Client: How does this nanobody sit on its target, a PRC-barrel domain-containing protein from Methylocapsa?

Target sequence: MEKTSLPEDQNAAEPVTVGKIEGADVYSLDGEPIGAIESLMIDKRSGKIAYAVMSFGGFFGIGEEFFPIPWEKLHYDSDHDAFKIDINKDDLQNAPKYRDEAAYDWSRAEGRKIHEHYGLPFLL

Starting nanobody: DVQLQASGGGSVQAGGSLRLSCVASQNISNINRLGWYRQVPGSQRERVALIFKGRLNYAGSVEGRFTISRDNAKNSIYLQMNNLKPEDSAVYYCRATSGGFYWGQGTQVTVSS

Folding the sequences together gives this model.
Amino acid sequence: MEKTSLPEDQNAAEPVTVGKIEGADVYSLDGEPIGAIESLMIDKRSGKIAYAVMSFGGFFGIGEEFFPIPWEKLHYDSDHDAFKIDINKDDLQNAPKYRDEAAYDWSRAEGRKIHEHYGLPFLL
Amino acid sequence: DVQLQASGGGSVQAGGSLRLSCVASQNISNINRLGWYRQVPGSQRERVALIFKGRLNYAGSVEGRFTISRDNAKNSIYLQMNNLKPEDSAVYYCRATSGGFYWGQGTQVTVSS
């Protein structure tokens, strides 16, 4: 007797441009604004989104920092074209972050630090 | 402290045009994310137009009718609104986003049938 999986054919994935996701606002679950999506990092092997890079901090264009957020921590809210995440601003003080994307090392060690911070298993 | 002041609102008949301006009290040259939002009483603000890294994004309800632009030398953001409809009536706000949301005071747009 074969196991049956739940059917997912009613709303097959609707494609969306990266530009529509980039620029979306990010809020905490209780509605506090946290930041905005700056870019997406894609796992070249799977083609899946590994991280959304969120901008936060600084003052009006100066000293802004960028936080890689594992994709599974973000929940899209289609009604508001925004993302929700279960973190607060204090969690970001110790989160892995960078100021200069060109200098950031996307190593396995850094990936482990990111996942550990967000309470997720690191499978690579 | 950052101040953003939108202006250029007013009353027009449907099909008319308005140009909104937003002047920032701080240099906007390093701000990659600038937008216009609107709000009717009792509703949340909705994004109308966004400049992000040189890309322009519009809400579906205004695409083809509204154009966002910026002039860094004047610390200004603009919204050209053409073919206005009564459902475009709202208070319009500009916003700069850089590690946080910096809202200004709004300007009222009223479109009559």

Consultant: Every structure and binding outcome here is computed, and none is measured. Numbering runs sequentially along each chain, without an antibody scheme.

The binder's Val2, CDR1 and CDR3 gather around the target's loop residue Phe60. Its Arg33, Arg47, Lys53, Arg55 and Arg95 form salt bridges across an acidic target surface made of Glu22, Asp25, Glu38 and Asp81. This is our initial working design, and all edits are to the binder.

Client: Does the first round, Arg55 to Tyr in CDR2 and Phe101 to Met in CDR3, mature affinity?

Consultant: No, predicted affinity erodes sharply, and no reliable pose emerges. Arg55 pairs with target Glu22, while Phe101 rests against target Asp25, Tyr27 and Pro33. Losing either the charge or the ring could be responsible.

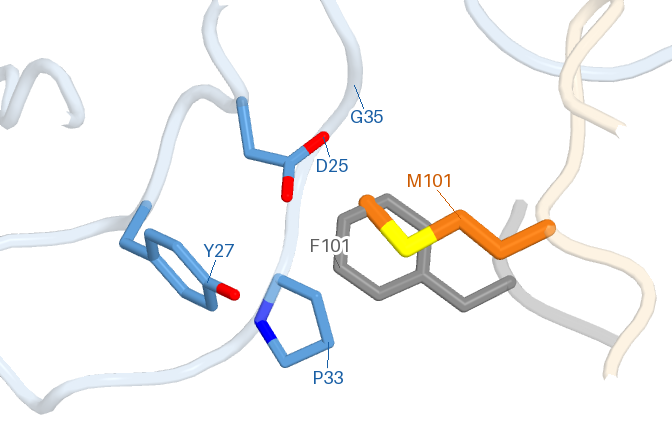
Phe101 to Met near target Asp25, Tyr27 and Pro33, with the old side chain gray, the new orange and target residues blue. The close-ups each come from a single predicted structure, whose polar contacts are dashed; only those that persist from model to model count as bonds in the text.

Client: Does it attach better with Leu50 to Phe, Arg95 to Gly and Gly99 to Asp?

Consultant: No, it is predicted to attach less well, in a shifted pose. Phe50 still touches target Gly23, but CDR3's Gly95 cannot bridge to target Asp25. Asp99 loses glycine's backbone hydrogen bonds to target Gly57 and Glu64.

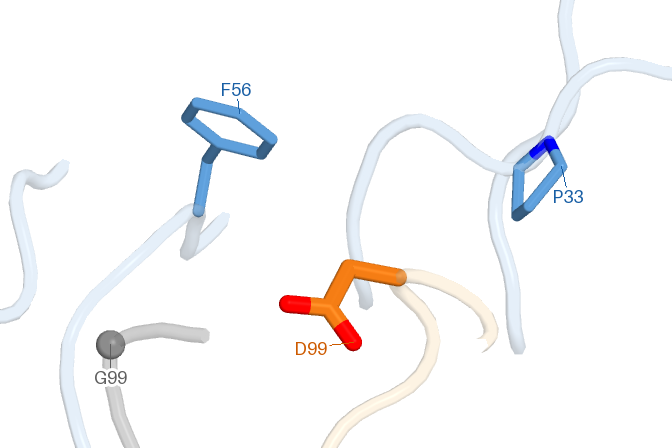
Gly99 to Asp near target Pro33 and Phe56, with the old binder overlaid on the new pose.

Client: Do Thr97 to Asp and Ser98 to Ile in CDR3 tighten its hold?

Consultant: Seemingly not; its modelled grip loosens. Ile98 keeps touching target Phe60 but loses serine's hydrogen bond to target Gly61. Asp97 finds no partner, perhaps repelled by the acidic surface, and the binder shifts.

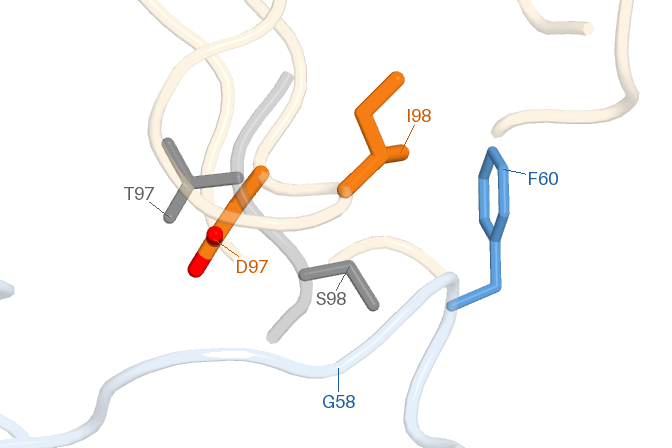
Thr97 to Asp and Ser98 to Ile near target Gly58 and Phe60, with the binders overlaid.

Client: Is it stronger with Phe52 to Tyr, Ser98 to Gly and Tyr102 to Asp?

Consultant: No, it is predicted to be much weaker, with no dependable placement. CDR2's Phe52 lies against target Glu22 and Glu38, while Ser98 and Tyr102 flank target Phe60. Replacing Tyr102's ring with a charge plausibly hurts, though no edit is isolated.

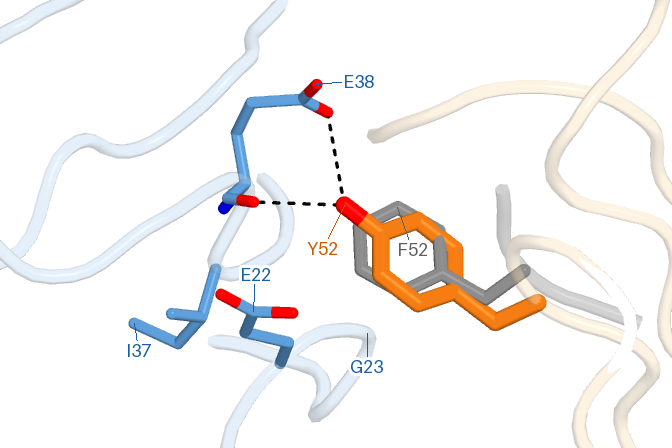
Phe52 to Tyr near target Glu22, Gly23 and Glu38.

Client: Do Phe52 to Trp and Lys53 to Arg make a better binder?

Consultant: No, a poorer one in the predictions, with an uncertain pose. Arginine preserves the charge that pairs Lys53 with target Glu38, so added bulk at either CDR2 position may be the trouble.

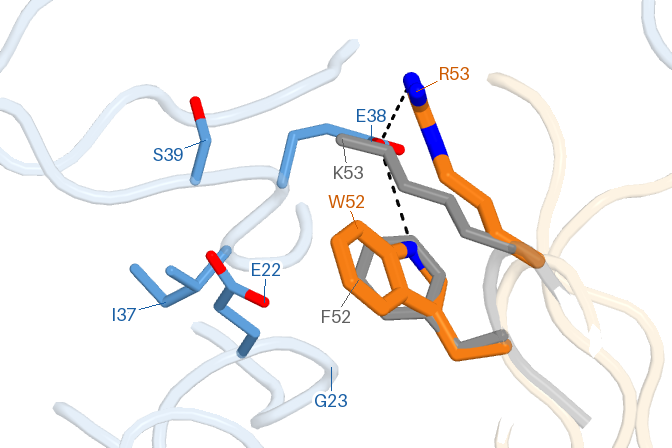
Phe52 to Trp and Lys53 to Arg near target Glu22 and Glu38.

Client: Would Asn32 to Arg, Leu56 to Ala and Ser98 to Ile mature affinity?

Consultant: No, computed affinity stays about flat. CDR1's previously idle position 32 now bridges to target Glu38 and Glu64, while position 56 remains out of contact. Ile98 touches target Phe60 and Gly61 without serine's hydrogen bond, so gains and losses may cancel. The working design stays.

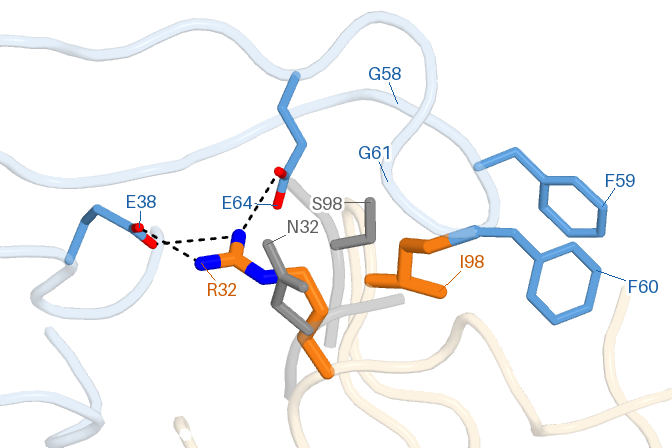
Asn32 to Arg and Ser98 to Ile near target Glu38, Phe60 and Glu64.

Client: Does attachment improve with Arg95 to Ser, Gly99 to Val and Phe101 to His?

Consultant: No, it is predicted to attach about as before, so these edits are not kept. The pose shifts: Val99 takes over Phe101's patch on the target, and His101 moves to target Gly57. The binder's Arg33 replaces Arg95 as partner to target Asp25, which may compensate.

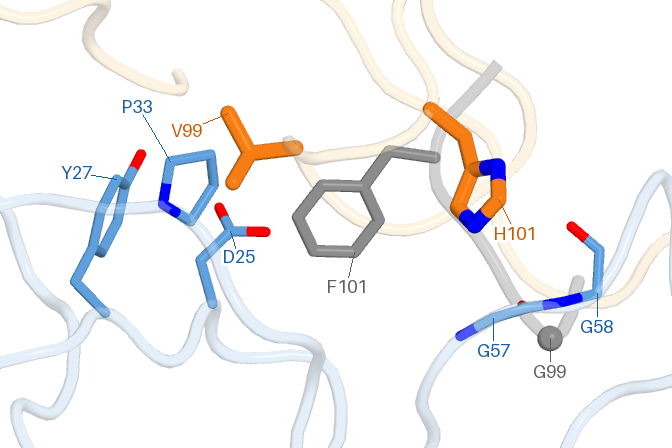
Gly99 to Val and Phe101 to His near target Tyr27, Pro33 and Gly57, with the binders overlaid.

Client: Does it hold tighter with Asn30 to Thr, Leu50 to Arg and Gly99 to Gln?

Consultant: Seemingly not; the predicted grip loosens. Thr30 makes no lasting contact, and Arg50 merely touches target Gly23, as leucine does. Gln99 meets target Gly57 without glycine's backbone bonds, and the binder's Arg33 loses target Ile37 and Glu38.

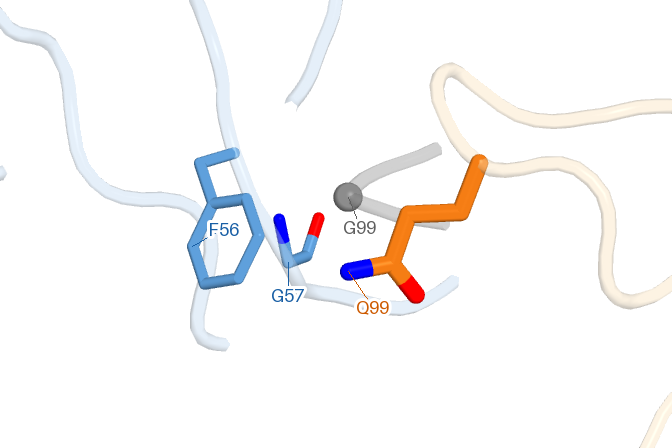
Gly99 to Gln near target Phe56 and Gly57, with the binders overlaid.

Client: Do Phe52 to Met, Ser98 to Asn and Tyr102 to Arg strengthen binding?

Consultant: No, modelled binding is far weaker, and the pose is unresolved. Again a charge replaces the ring beside target Phe60, which is suggestive, but positions 52 and 98 change too.

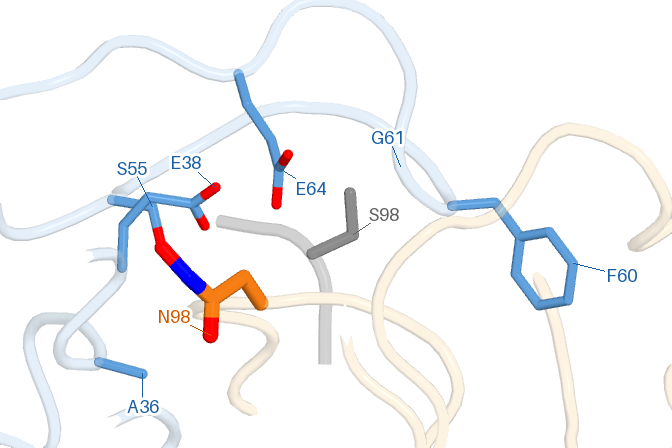
Ser98 to Asn near target Phe60, Gly61 and Glu64.

Client: Is the version with Asn30 to Gly and Ser98 to Ala a better binder?

Consultant: Yes, it is predicted to be better, and becomes the working design. Ala98 stays against target Phe60 and bonds backbone to backbone with target Gly61, so serine's hydroxyl appears dispensable. Gly30 gives up only a glancing contact with that glycine and may relax CDR1. Either edit could deserve the credit.

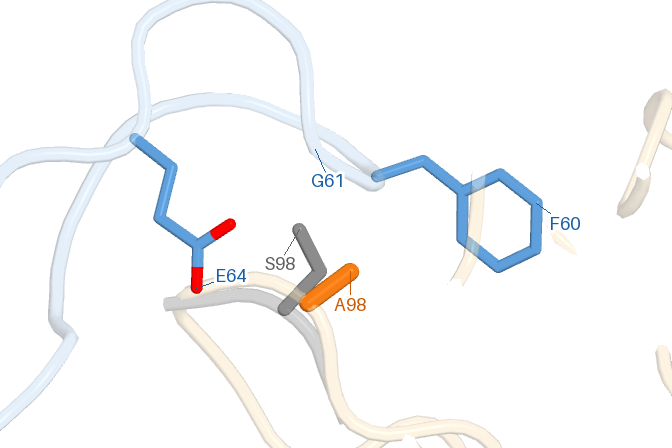
Ser98 to Ala near target Phe60, Gly61 and Glu64.

Client: From there, do Gly99 to Asn and Phe101 to Leu mature affinity?

Consultant: No, expected affinity erodes severely. Asn99 only grazes target Gly58, without glycine's backbone bonds, and Leu101 leaves the patch around target Pro33. As the pose shifts, the binder's Ala98 also loses target Phe60.

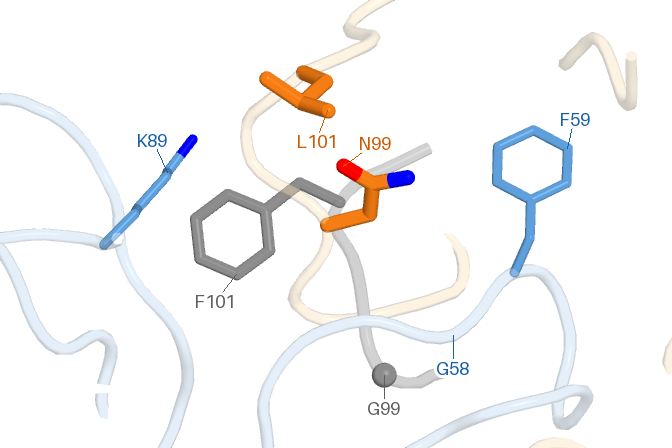
Gly99 to Asn and Phe101 to Leu near target Gly58 and Phe59, with the binders overlaid.

Client: Does it attach better after Gly30 to Asn, Asn32 to Arg and Ala98 to Ile?

Consultant: No, less well in the model. Asn30 is idle, and Arg32 again bridges to target Glu38 and Glu64. But Ile98 moves from target Phe60 and Gly61 to Asp25 and Gly35, and the shifted binder loses Arg95's salt bridge. New charge pairs apparently cannot make up for that.

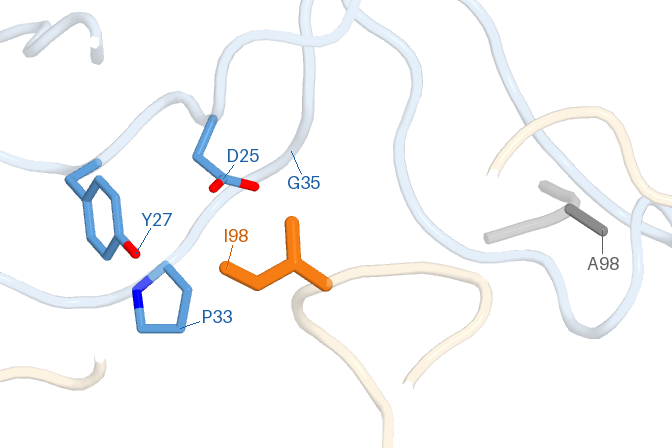
Ala98 to Ile near target Asp25 and Gly35, with the binders overlaid.

Client: Do Arg33 to Ile and Phe52 to Tyr give a tighter hold?

Consultant: Seemingly not; the computed grip loosens greatly, leaving no trustworthy pose. CDR1's Arg33 donates hydrogen bonds to the backbone of target Glu22 and Ile37, which isoleucine's side chain cannot do. Tyr52 may also crowd target Glu22 and Glu38.

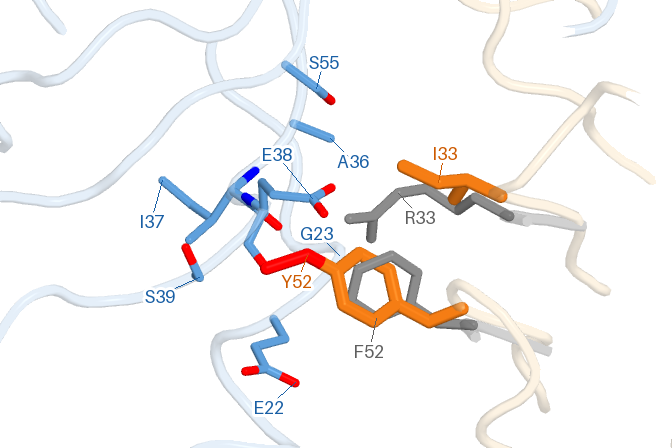
Arg33 to Ile and Phe52 to Tyr near target Glu22, Ile37 and Glu38.

Client: Is it stronger with Gly99 to Ser and Tyr102 to Val?

Consultant: No, weaker by prediction. The binder shifts and both positions disengage, losing Gly99's backbone bonds and Tyr102's hold on target Phe60. Even serine may disturb this turn, though the missing ring could explain it too.

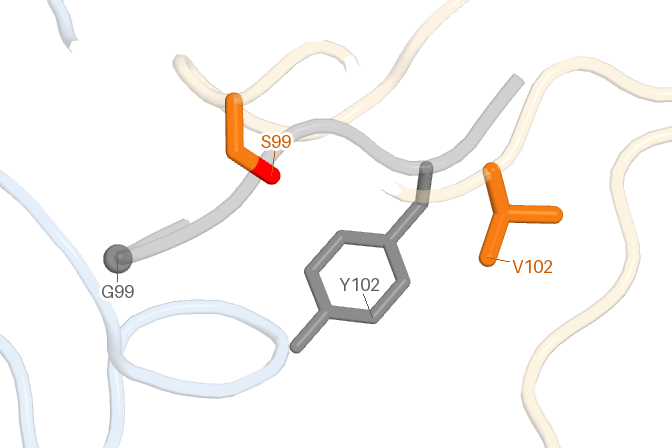
Gly99 to Ser and Tyr102 to Val, with the binders overlaid and no target residue close enough to draw.

Client: Do Arg33 to Lys, Leu50 to Gln and Phe52 to Val make a better binder?

Consultant: Yes, the predictions favor it, and it becomes the working design. Lys33 keeps the backbone bonds to target Glu22 and Ile37. Gln50 hydrogen-bonds to the backbone of target Gly23, which leucine only brushes, and Val52 sits against that glycine and Glu22. The binder's Lys53 also gains target Glu22, and its Asn57 gains target Gly19. Slimmer side chains may let CDR2 settle against this helix.

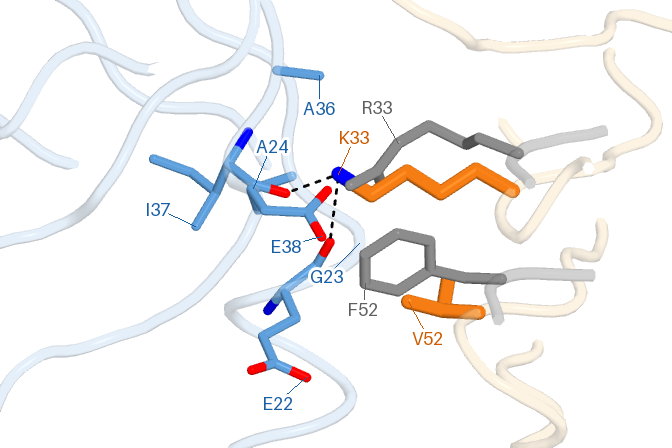
Arg33 to Lys and Phe52 to Val near target Glu22, Gly23 and Ile37.

Client: Would Lys33 to Arg and Gln50 to Leu, keeping Val52, mature affinity?

Consultant: No, predicted affinity erodes. Arg33 touches more of the target, including Gly23 and Ala36, but Leu50 and the framework's Arg47 lack the former hydrogen bonds to target Gly23. So Lys33, Gln50 or both contribute alongside Val52.

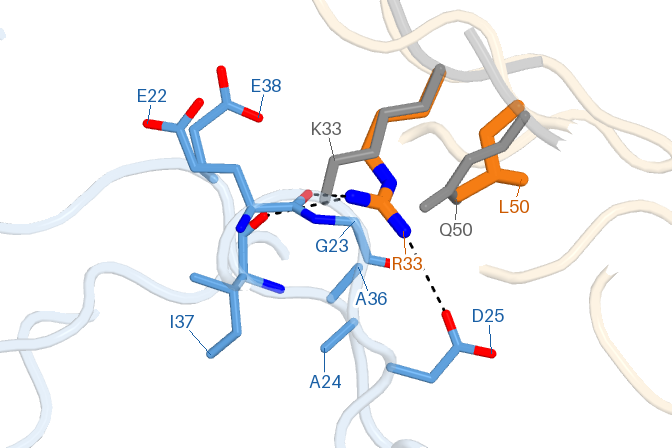
Lys33 to Arg and Gln50 to Leu near target Glu22, Gly23 and Ile37.

Client: Does it attach better with Lys33 to Arg, Gln50 to Leu and Ala98 to Ile together?

Consultant: No, it is expected to attach far less well, with no credible pose. Only Ile98 differs from the previous round, so it accounts for the further drop. Its bulk may disturb alanine's fit at target Phe60 and Gly61, although an earlier combination tolerates it.

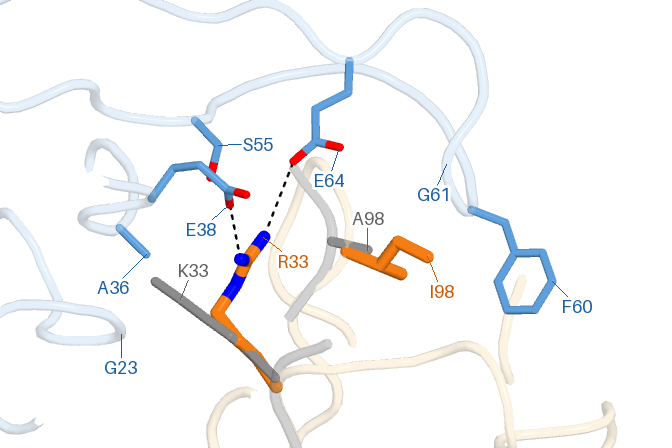
Lys33 to Arg and Ala98 to Ile near target Gly23, Phe60 and Gly61.

Client: Do Arg95 to His and Thr97 to Phe tighten the hold?

Consultant: Seemingly not; the modelled grip loosens. His95 trades the salt bridge to target Asp25 for a hydrogen bond. Phe97 fills space by target Gly35, Ala36 and Ser55, where threonine hardly reaches, but the binder's Ala96 loses target Phe60 and its Lys53 loses the bridge to target Glu22.

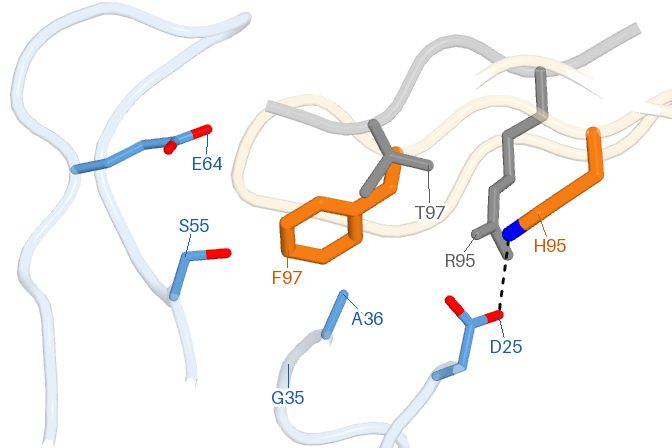
Arg95 to His and Thr97 to Phe near target Asp25, Gly35 and Ala36.

Client: Is it stronger with Arg55 to Met and Gly99 to Trp?

Consultant: No, predicted binding is far weaker, with no reliable placement. Methionine cannot replace the salt bridge to target Glu22, and tryptophan may crowd the turn that bonds to target Gly57 and Glu64.

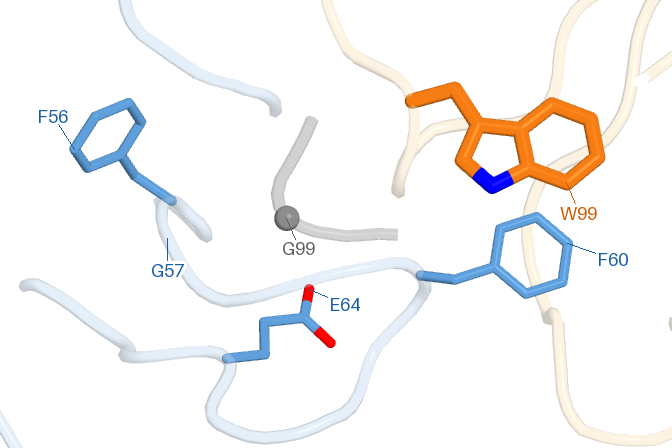
Gly99 to Trp near target Gly57 and Glu64, with the variant laid onto the earlier pose.

Client: Which design comes out best overall?

Consultant: The one carrying Asn30 to Gly, Arg33 to Lys, Leu50 to Gln, Phe52 to Val and Ser98 to Ala. It is predicted to bind far better than the start, with moderate confidence in its interface.

Final nanobody: DVQLQASGGGSVQAGGSLRLSCVASQNISGINKLGWYRQVPGSQRERVAQIVKGRLNYAGSVEGRFTISRDNAKNSIYLQMNNLKPEDSAVYYCRATAGGFYWGQGTQVTVSS

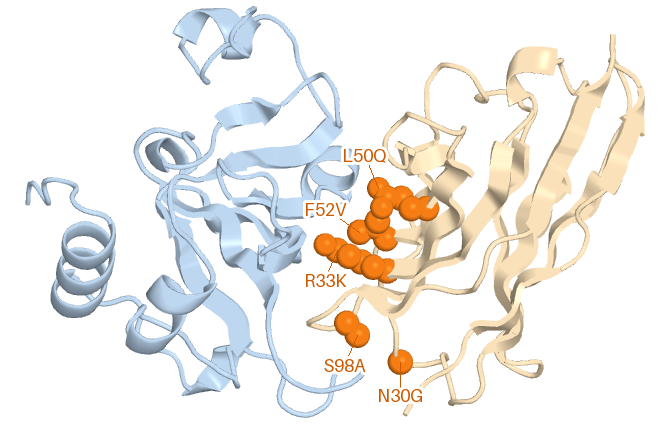
The final complex, with the target pale blue, the binder pale orange and side chains that differ from the start as orange spheres.

Client: So what does this target want from a binder?

Consultant: The predictions favor a nonpolar cradle for target Phe60, built from the binder's Val2, Ile31, Ala96, a small Ala98 and an aromatic Tyr102. Gly99 lets CDR3 bond through its backbone, and Phe101 covers the patch around target Pro33.

They also favor positive side chains at binder positions 47, 53, 55 and 95, facing target Asp81, Glu38, Glu22 and Asp25. Along the target's helix, they prefer Lys33 and Gln50 as donors to its backbone, beside a compact Val52.

Since edits always come in groups, the cautions are inferences. Avoid enlarging positions 52 and 98, replacing Gly99, or removing Arg55's charge or Tyr102's ring. Extra contacts do not appear to help when they displace the existing ones.